# Mutating a minibinder against a bacterial archease domain

The target, from a bacterial archease domain-containing protein: MNEPIAYFEHDADMGIVGRGKCIEEAFEQAATAVFAMMTDVAHVRPQASVAIEFEEADVELALVTWLNLLLGQARSRALIFGRFQLRRDGAPPKVGDRRSGPPEEVGTFPSRGIETSGAHWSGTAAGEPWHAGLERGVEVKGATLTGLAVSERDGIWEARCVVDV

The starting 74-residue minibinder: SEEVYRELERLIRAVEEDPTWRNFMRLAKLAFENPFSDEQIARIEEALKLARDKGQPAFVLKELREGIEAARAQ

This is the structural model for those sequences.
């Protein structure tokens, strides 16, 4: 099953799964899975944006950090998010990131000494304040260390953990 | 393993020197994944007390408690 988001049962709580072609996409889809528990994310408009930055070399802890920072920002700003972007430091640009028109130099990376180690994460989340047009679902209190795994198989990355509801 | 025990020492020092929720979560994860002796578990329990005294969020305290229970169940 290669669906970008999925769920699994864990006692009284719920597990989430994010999948993608790379670890960043899996984490973006894991964020989507979390927020889709709280509302129909397809109806969330990207009216406001917040930046997320953190250092974490352990990719499993990076998943939990990413999700809990997003949940914290949503609560502190009274926003609900529906769009997520994440980049790991040192990742090469994707070919599809170019706009239409003549191609610019592909594969050129800034050199910044040791910054390409892969322990730095930066991203954004976009959404809007809650309003009557958004269906309220289950509140997610936090991402936990239970059922936590980040793995790759056959070119598909999978990120999963149990969330507290 | 010896690597796990060195990492426990490192993380105990890390939360004592820099009691951030991120460092406490790193310690909690180690506790979830490994058996530890009663003496080592007692040190993680002291870190839980430190986390409470430093006003760490409820989710951090919960993960530390559950990590301790997981380590003890070994």
């Amino acid at each position: 099953m290669n669906e970008p988001i999925a769920y699994f049962e864990h006692d009284a709580d719920m597990g989430i799964v994010g999948r993608g072609k790379c670890i960043e996409e899996a984490f973006e889809q894991a964020a989507t899975a979390v927020f889709a528990m709280m509302t129909d994310v397809a109806h969330v408009r990207p009216q406001a944006s917040v930046a997320i930055e953190f250092e974490e070399a352990d990719v499993e802890l990076a998943l939990v950090t990413w999700l809990n920072l997003l949940l914290g920002q949503a609560r502190s700003r009274a926003l609900i998010f529906g769009r997520f972007q994440l980049r790991r430091d040192g990742a090469p640009p994707k070919v599809g990131d170019r706009r239409s028109g003549p191609p610019e130099e592909v594969g050129t990376f800034p050199s910044r000494g040791i910054e390409t180690s892969g322990a730095h994460w930066s991203g954004t989340a976009a959404g809007e304040p809650w309003h009557a047009g958004l269906e309220r679902g289950v509140e997610v209190k936090g991402a936990t260390l239970t059922g936590l795994a980040v793995s790759e198989r056959d070119g598909i990355w999978e990120a999963r953990c149990v969330v507290d509801v | 393993s010896e690597e796990v025990y060195r990492e426990l020492e490192r993380l105990i020092r890390a939360v004592e020197e820099d009691p951030t929720w991120r460092n406490f979560m790193r310690l909690a994860k180690l506790a979830f994944e490994n058996p530890f002796s009663d003496e080592q578990i007692a040190r993680i329990e002291e870190a839980l007390k430190l986390a409470r005294d430093k006003g760490q969020p409820a989710f951090v305290l919960k993960e530390l408690r559950e990590g301790i229970e997981a380590a003890r169940a070994q």

The site on the target has an acidic edge (Glu55, Glu56, Asp58, Glu60), a helix face (Leu61, Val64, Thr65, Asn68, Leu69), and a stretch of strand and loop from Lys141 to Leu148, with Asp164 alongside. The binder meets it with helices 2 and 4.

All structures and binding outcomes here are computed rather than measured, so they may be mistaken. Each trial mutates the binder and compares it with the parent, meaning the best design so far.

## Trial 1: W21Q/E63N

Binder Trp21, on helix 2, rests against target Thr65 and Leu69. Glu63, on helix 4, contacts target Thr144 and Leu145 and hydrogen-bonds to the latter's backbone. Following W21Q/E63N, the target is predicted to be bound about as well as by the parent, which stays.

Gln21 only grazes its partners and Asn63 loses the hydrogen bond. Binder Lys62 gains packing against target Asp164, but the contacts don't really explain the tie.

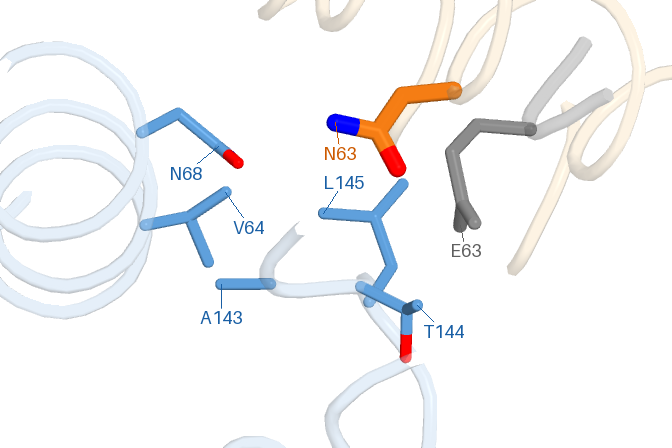
E63N near target Asn68, Thr144 and Leu145, with the old side chain gray, the new one orange and target residues blue. The close-ups each come from a single predicted structure, whose polar contacts are dashed; the discussion ignores those that don't recur across predictions.

## Trial 2: K29R/F59Y

Lys29, on helix 2, forms salt bridges with target Asp58 and Glu60 and lies against Leu61, Leu145 and Leu148. Phe59, on helix 4, brushes target Asn68. Against the parent, K29R/F59Y likely loses on predicted binding.

No reliable pose emerges. Arginine keeps the charge, so its broader tip or the tyrosine hydroxyl may fit poorly.

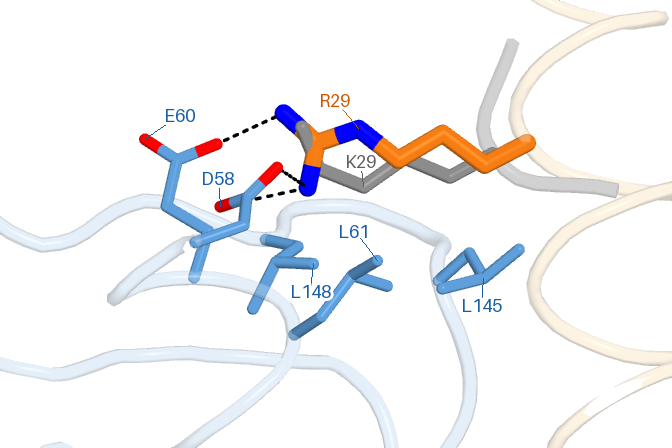
K29R beside target Asp58, Glu60 and Leu61.

## Trial 3: R22E/K62R

Arg22, on helix 2, pairs with target Glu56 and hydrogen-bonds to Thr65 and the Glu55 backbone. Lys62, on helix 4, pairs with target Asp164. What R22E/K62R does, basically, is reduce predicted binding.

The binder's placement is uncertain. Glutamate facing the acidic edge is the natural suspect, though it isn't tested alone.

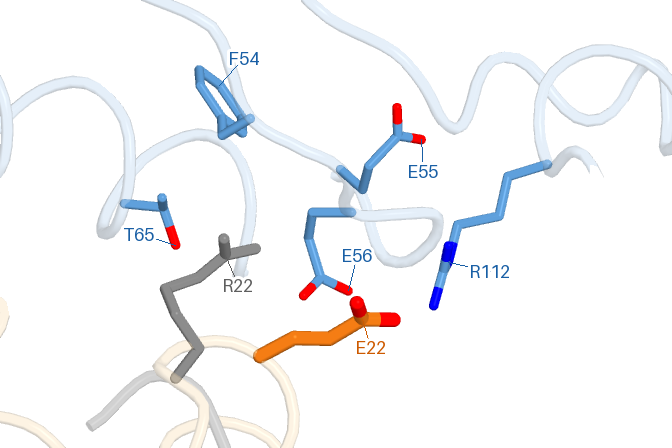
R22E near target Glu55, Glu56 and Thr65.

## Trial 4: A28F/E66V

Ala28 (helix 2) and Glu66 (helix 4) only just reach target Leu145 and Thr146, respectively. Set against the parent, the A28F/E66V variant has inferior computed binding.

There is no dependable complex to inspect. Phenylalanine may crowd the target loop, and valine is a poorer helix former than glutamate.

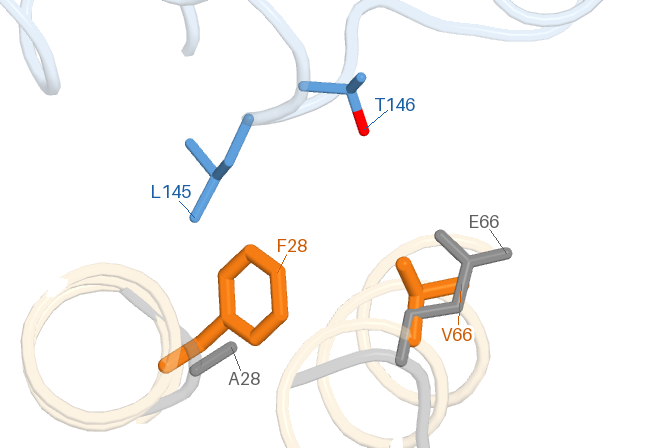
A28F and E66V with target Leu145 and Thr146.

## Trial 5: W21A/K29R

Binder Trp21 covers target Thr65 and Leu69, while Lys29 bridges target Asp58 and Glu60. For W21A/K29R, the predicted call is weakened binding relative to the parent.

The new contacts are unresolved. Both variants with Arg29 have lost, hinting that lysine fits better, but stripping the ring from position 21 could also be responsible.

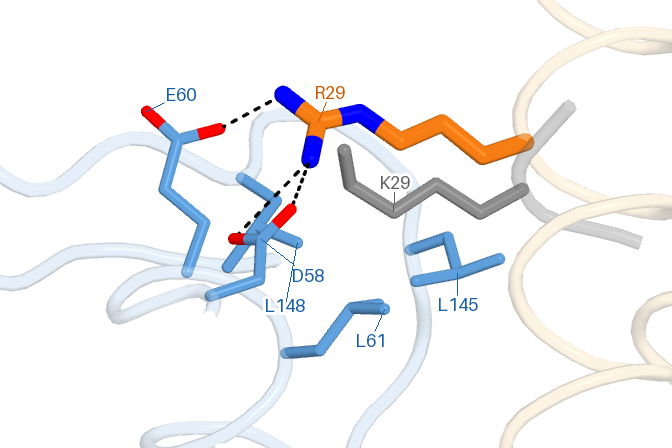
K29R among target Asp58, Glu60, Leu61 and Leu145.

## Trial 6: A28L/K29M

Binder Ala28 skims target Leu145, and neighboring Lys29 offers a positive charge to target Asp58 and Glu60. Carrying A28L/K29M, the binder is expected to bind worse than the parent.

It finds no convincing pose. Methionine can mimic lysine's hydrocarbon stem but cannot make its salt bridges, and leucine may be too bulky at 28.

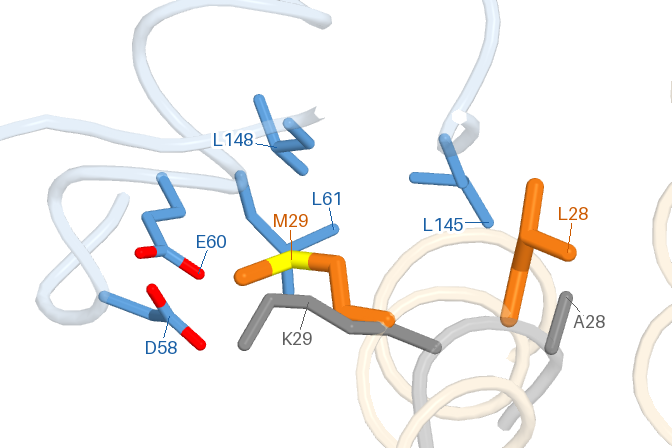
K29M and A28L laid onto the parent's pose, near target Asp58, Glu60 and Leu145.

## Trial 7: W21F/F32R

Both positions are on helix 2, where Trp21 lies on target Thr65 and Leu69, and Phe32 on target Leu145. Following W21F/F32R, the target is predicted to be bound better than by the parent. This variant becomes the new parent.

Phe21 keeps both partners and adds target Asn68, while Arg32 still leans on Leu145. Binder Phe59 gains target Gly142, although Lys29 leaves target Leu148 and Lys62 loses its salt bridge. The smaller ring may let the helices seat differently, and arginine may suit the acidic surroundings. Neither mutation can be credited alone.

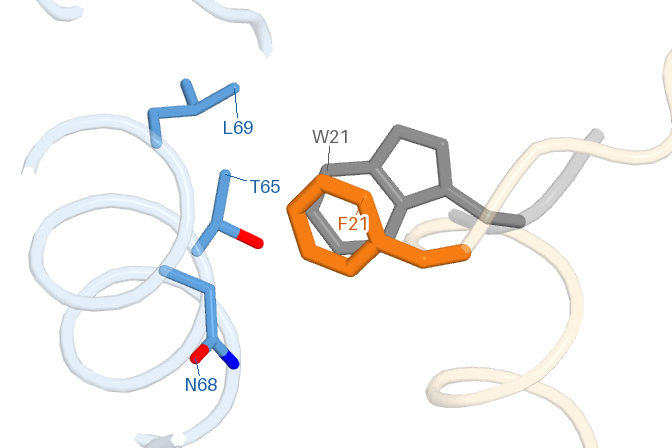
W21F against target Thr65, Asn68 and Leu69.

## Trial 8: L30F/E63D

Leu30, on helix 2, has no lasting contact with the target, whereas Glu63 holds the target loop at Thr144 and Leu145. Against the new parent, L30F/E63D likely loses on modelled binding.

Without a trustworthy pose, the cause stays open. The larger residue at 30 might disturb the binder's own packing.

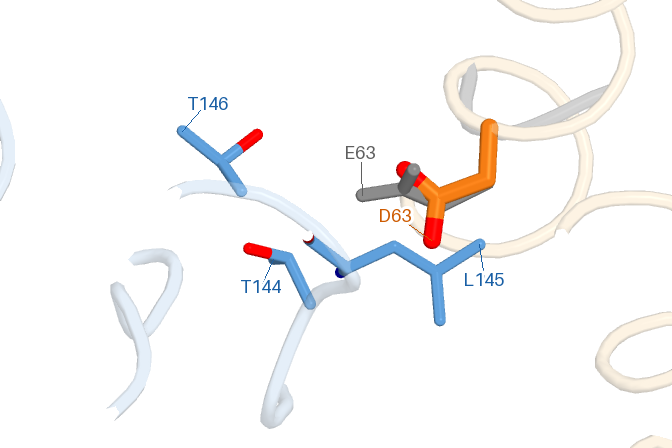
E63D laid onto the parent's pose, by target Thr144, Leu145 and Thr146.

## Trial 9: R22E/E63N

In this parent, Arg22 rests on target Thr65 and Glu63 hydrogen-bonds to the backbone of target Leu145. Basically, R22E/E63N cuts predicted binding sharply.

The complex is poorly defined. E63N was part of an earlier tie, while both variants with R22E have lost, which points toward repulsion from the acidic edge.

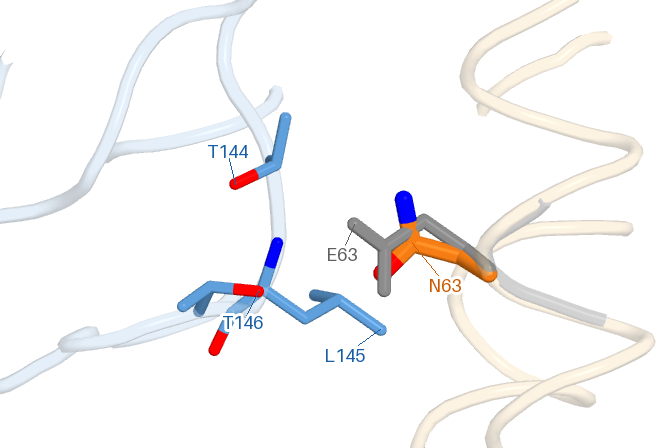
E63N overlaid on the parent's pose, with target Thr144, Leu145 and Thr146.

## Trial 10: R52E/E63D

Arg52, on helix 3, makes no consistent target contact, and Glu63 sits against target Thr144 and Leu145. When R52E/E63D is set against the parent, its computed binding is far superior. Both mutations carry forward.

Asp63 keeps the packing and the backbone hydrogen bond, and Glu52 still has no regular partner. Binder Arg22 regains its salt bridge to target Glu56, Met25 gains target Val64, and Phe59 gains target Thr144. A shorter acid may draw the binder closer. However, E63D lost when paired with L30F, so either Phe30 masked a benefit or Glu52 contributes in a way the contacts don't show.

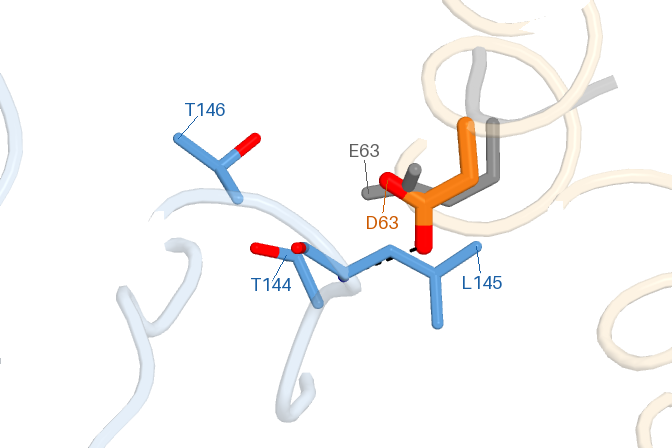
E63D beside target Thr144, Leu145 and Thr146.

## Trial 11: F21L/F59H

Binder Phe21 now lies on target Asn68 and Leu69, and Phe59 spreads across target Asn68, Lys141 through Thr144, and Asp164. The prediction for F21L/F59H is greatly weakened binding relative to the parent.

Leu21 merely grazes Asn68, His59 keeps only Gly142, Thr144 and Asp164, and binder Met25 loses target Val64. The two phenyl rings probably cover this surface better than a branched chain and a smaller, polar ring.

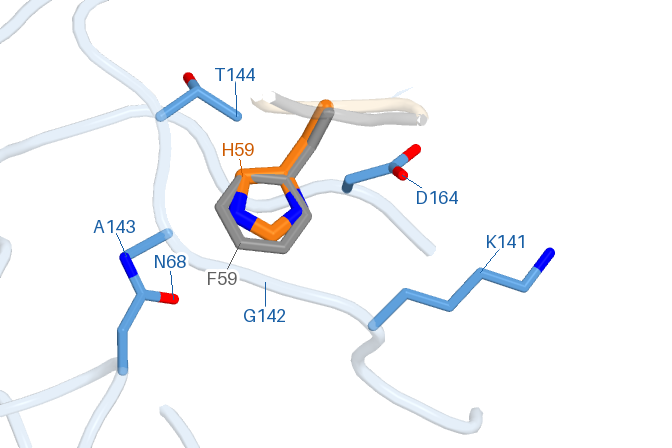
F59H over target Asn68, Lys141 through Thr144, and Asp164.

## Trial 12: M25H/A28I

Met25, on helix 2, nestles among target Val64, Thr144 and Leu145, and binder Ala28 lightly touches that leucine. Carrying M25H/A28I, the binder is predicted to bind far worse than the parent.

No clear docking results. Histidine is more polar and less flexible than methionine, and isoleucine adds bulk nearby, so either could spoil the fit.

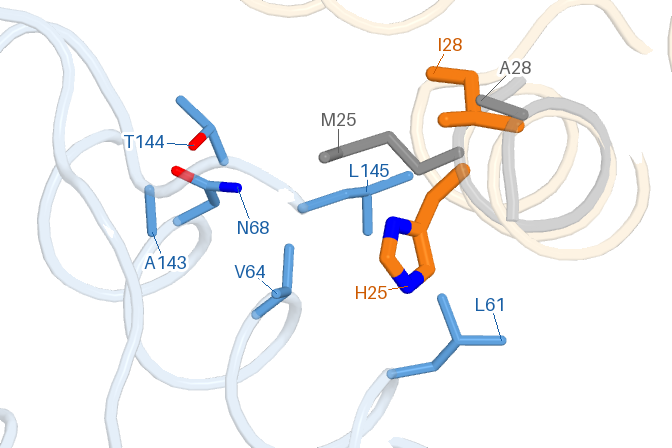
M25H and A28I laid onto the parent's pose, near target Val64, Thr144 and Leu145.

## Trial 13: R26K/K29I

On helix 2, Arg26 pairs with target Glu56, and Lys29 with target Asp58 and Glu60. Both also lean on target Leu61. Following R26K/K29I, the target is expected to be bound much more weakly than by the parent.

The binder adopts a different pose, with Lys26 on target Glu9 and Ile29 on target Phe8. This suggests that the original salt bridges help set its position.

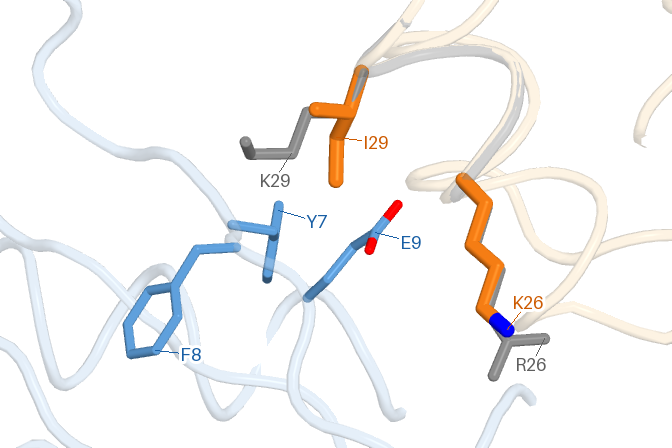
K29I and R26K near target Tyr7, Phe8 and Glu9, with the old binder laid onto the new pose.

## Trial 14: F21H/F59S

Binder Phe21 and Phe59 both contact target Asn68, and Phe59 also covers the strand around target Gly142. Against the parent, F21H/F59S is predicted to lose heavily on binding.

The pose is unreliable. Serine is probably too small to cover the strand, and histidine makes position 21 more polar.

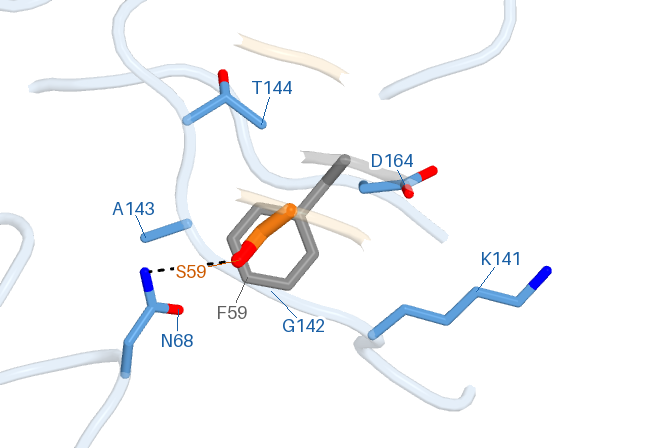
F59S near target Asn68, Gly142, Thr144 and Asp164.

## Trial 15: R26D/F59L

Binder Arg26 forms a salt bridge with target Glu56, and Phe59 lies over target Lys141 through Thr144. What R26D/F59L does is greatly reduce modelled binding.

The new contacts can't be assigned. Aspartate likely repels Glu56, and leucine lacks a flat face to lay against the backbone at Gly142.

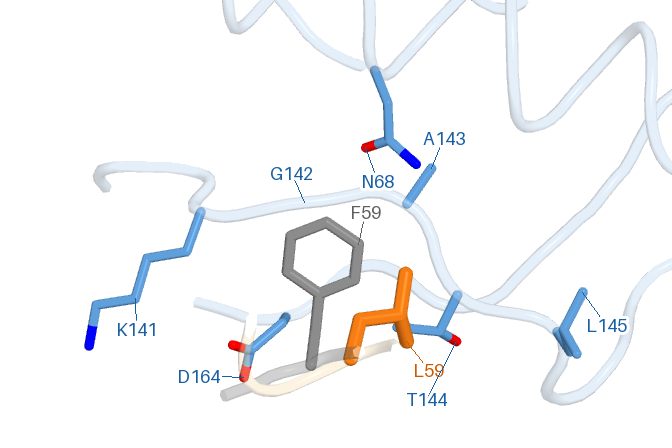
F59L laid onto the parent's pose, by target Asn68 and Lys141 through Leu145.

## Trial 16: F21Q/E33Y

Binder Phe21 contacts target Asn68 and Leu69, while Glu33, on helix 2, sits near the like charge of target Glu60. Compared with the parent, F21Q/E33Y shows far inferior predicted binding.

No settled pose appears. Any relief of repulsion seems outweighed by the lost ring at 21 or the added bulk at 33. Gln21 was tolerated in trial 1, in a different background, so the blame is uncertain.

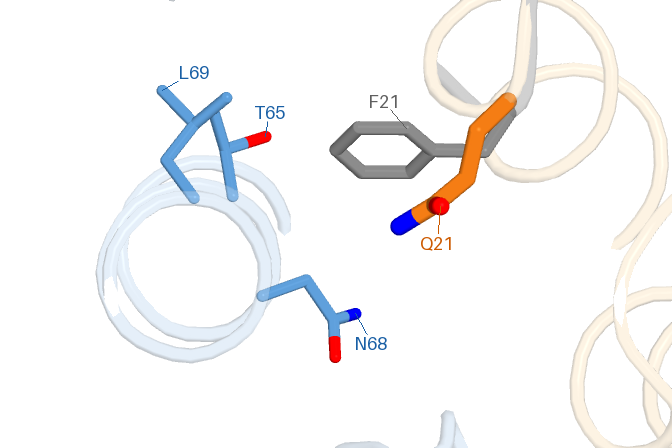
F21Q overlaid on the parent's pose, with target Thr65, Asn68 and Leu69.

## Trial 17: M25Y/A28M

Binder Met25 reaches from target Val64 to Thr144 and Leu145, with binder Ala28 at the margin. For M25Y/A28M, the computed call is much weaker binding than the parent's.

The binder can't be placed with confidence. Both side chains grow, so crowding around target Leu145 is plausible.

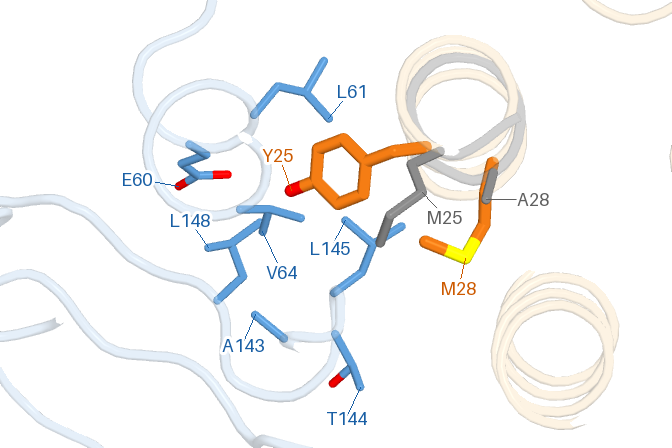
M25Y and A28M laid onto the parent's pose, near target Leu61, Val64 and Leu145.

## Trial 18: R26E/F59V

Binder Arg26 contacts target Glu56 and Leu61, and Phe59 covers the patch around target Gly142. Carrying R26E/F59V, the binder is expected to bind far worse than the parent.

The bound geometry is unclear. As in trial 15, a charge reversal accompanies the loss of a ring, and either could be costly.

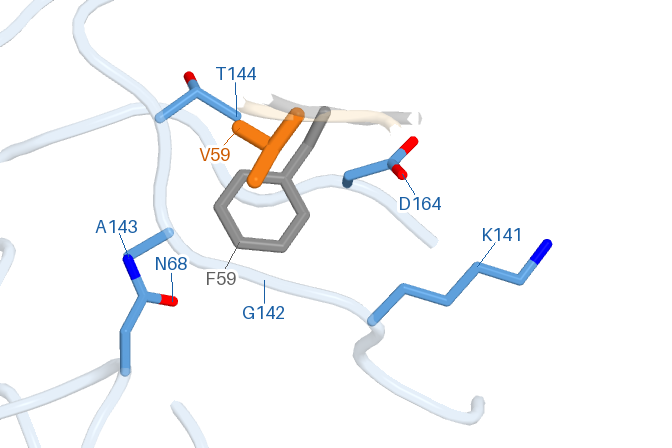
F59V overlaid on the parent's pose, by target Asn68, Gly142 and Asp164.

## Trial 19: R22K/F59T

Binder Arg22 engages target Glu56, Thr65 and the Glu55 backbone, while Phe59 spans target Asn68, Lys141 through Thr144, and Asp164. Following R22K/F59T, the target is predicted to be bound far less well than by the parent.

Lys22 hardly reaches Glu55 and Glu56, and Thr59 keeps only Gly142. Binder Phe21 loses target Leu69, and Met25 loses target Val64 and Thr144. Charge alone may not replace arginine's reach and hydrogen bonding, though the missing ring could also explain the loosening.

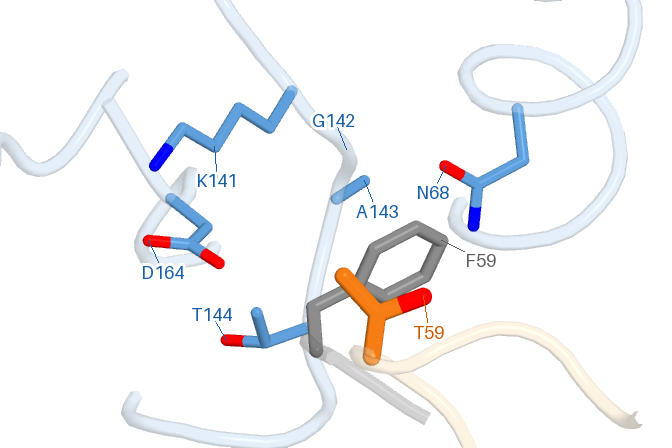
F59T beside target Asn68, Lys141 through Thr144, and Asp164.

## The best design and what this target wants

The best design comes from trial 10 and carries W21F/F32R/R52E/E63D. It is predicted to bind far better than the start, with a confidently modelled interface.

Its sequence: SEEVYRELERLIRAVEEDPTFRNFMRLAKLARENPFSDEQIARIEEALKLAEDKGQPAFVLKDLREGIEAARAQ

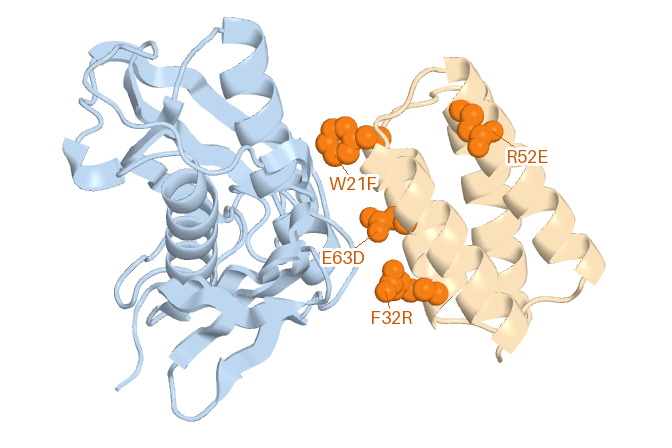
The whole final complex, with the target pale blue, the binder pale orange and side chains that differ from the start as orange spheres.

Because the mutations come in pairs, preferences at single positions are inferences. The predictions favor positive binder residues along the acidic edge: Arg22 and Arg26 for target Glu56, and Lys29 for target Asp58 and Glu60.

They also favor nonpolar cover across the helix and strand, with Phe21 on target Asn68 and Leu69, flexible Met25 between target Val64 and the loop, and Phe59 over target Gly142. At the loop, the favored design uses a short acid, Asp63, to hydrogen-bond to the backbone of target Leu145, while binder Arg32 packs against that leucine. Binder Glu52 has no clear interface role.

The predictions argue against acids at binder positions 22 and 26, replacing Lys29 or Phe59, rings at 25, and anything larger than alanine at 28. Even swaps between lysine and arginine deserve caution, since they appear only in variants predicted to bind worse.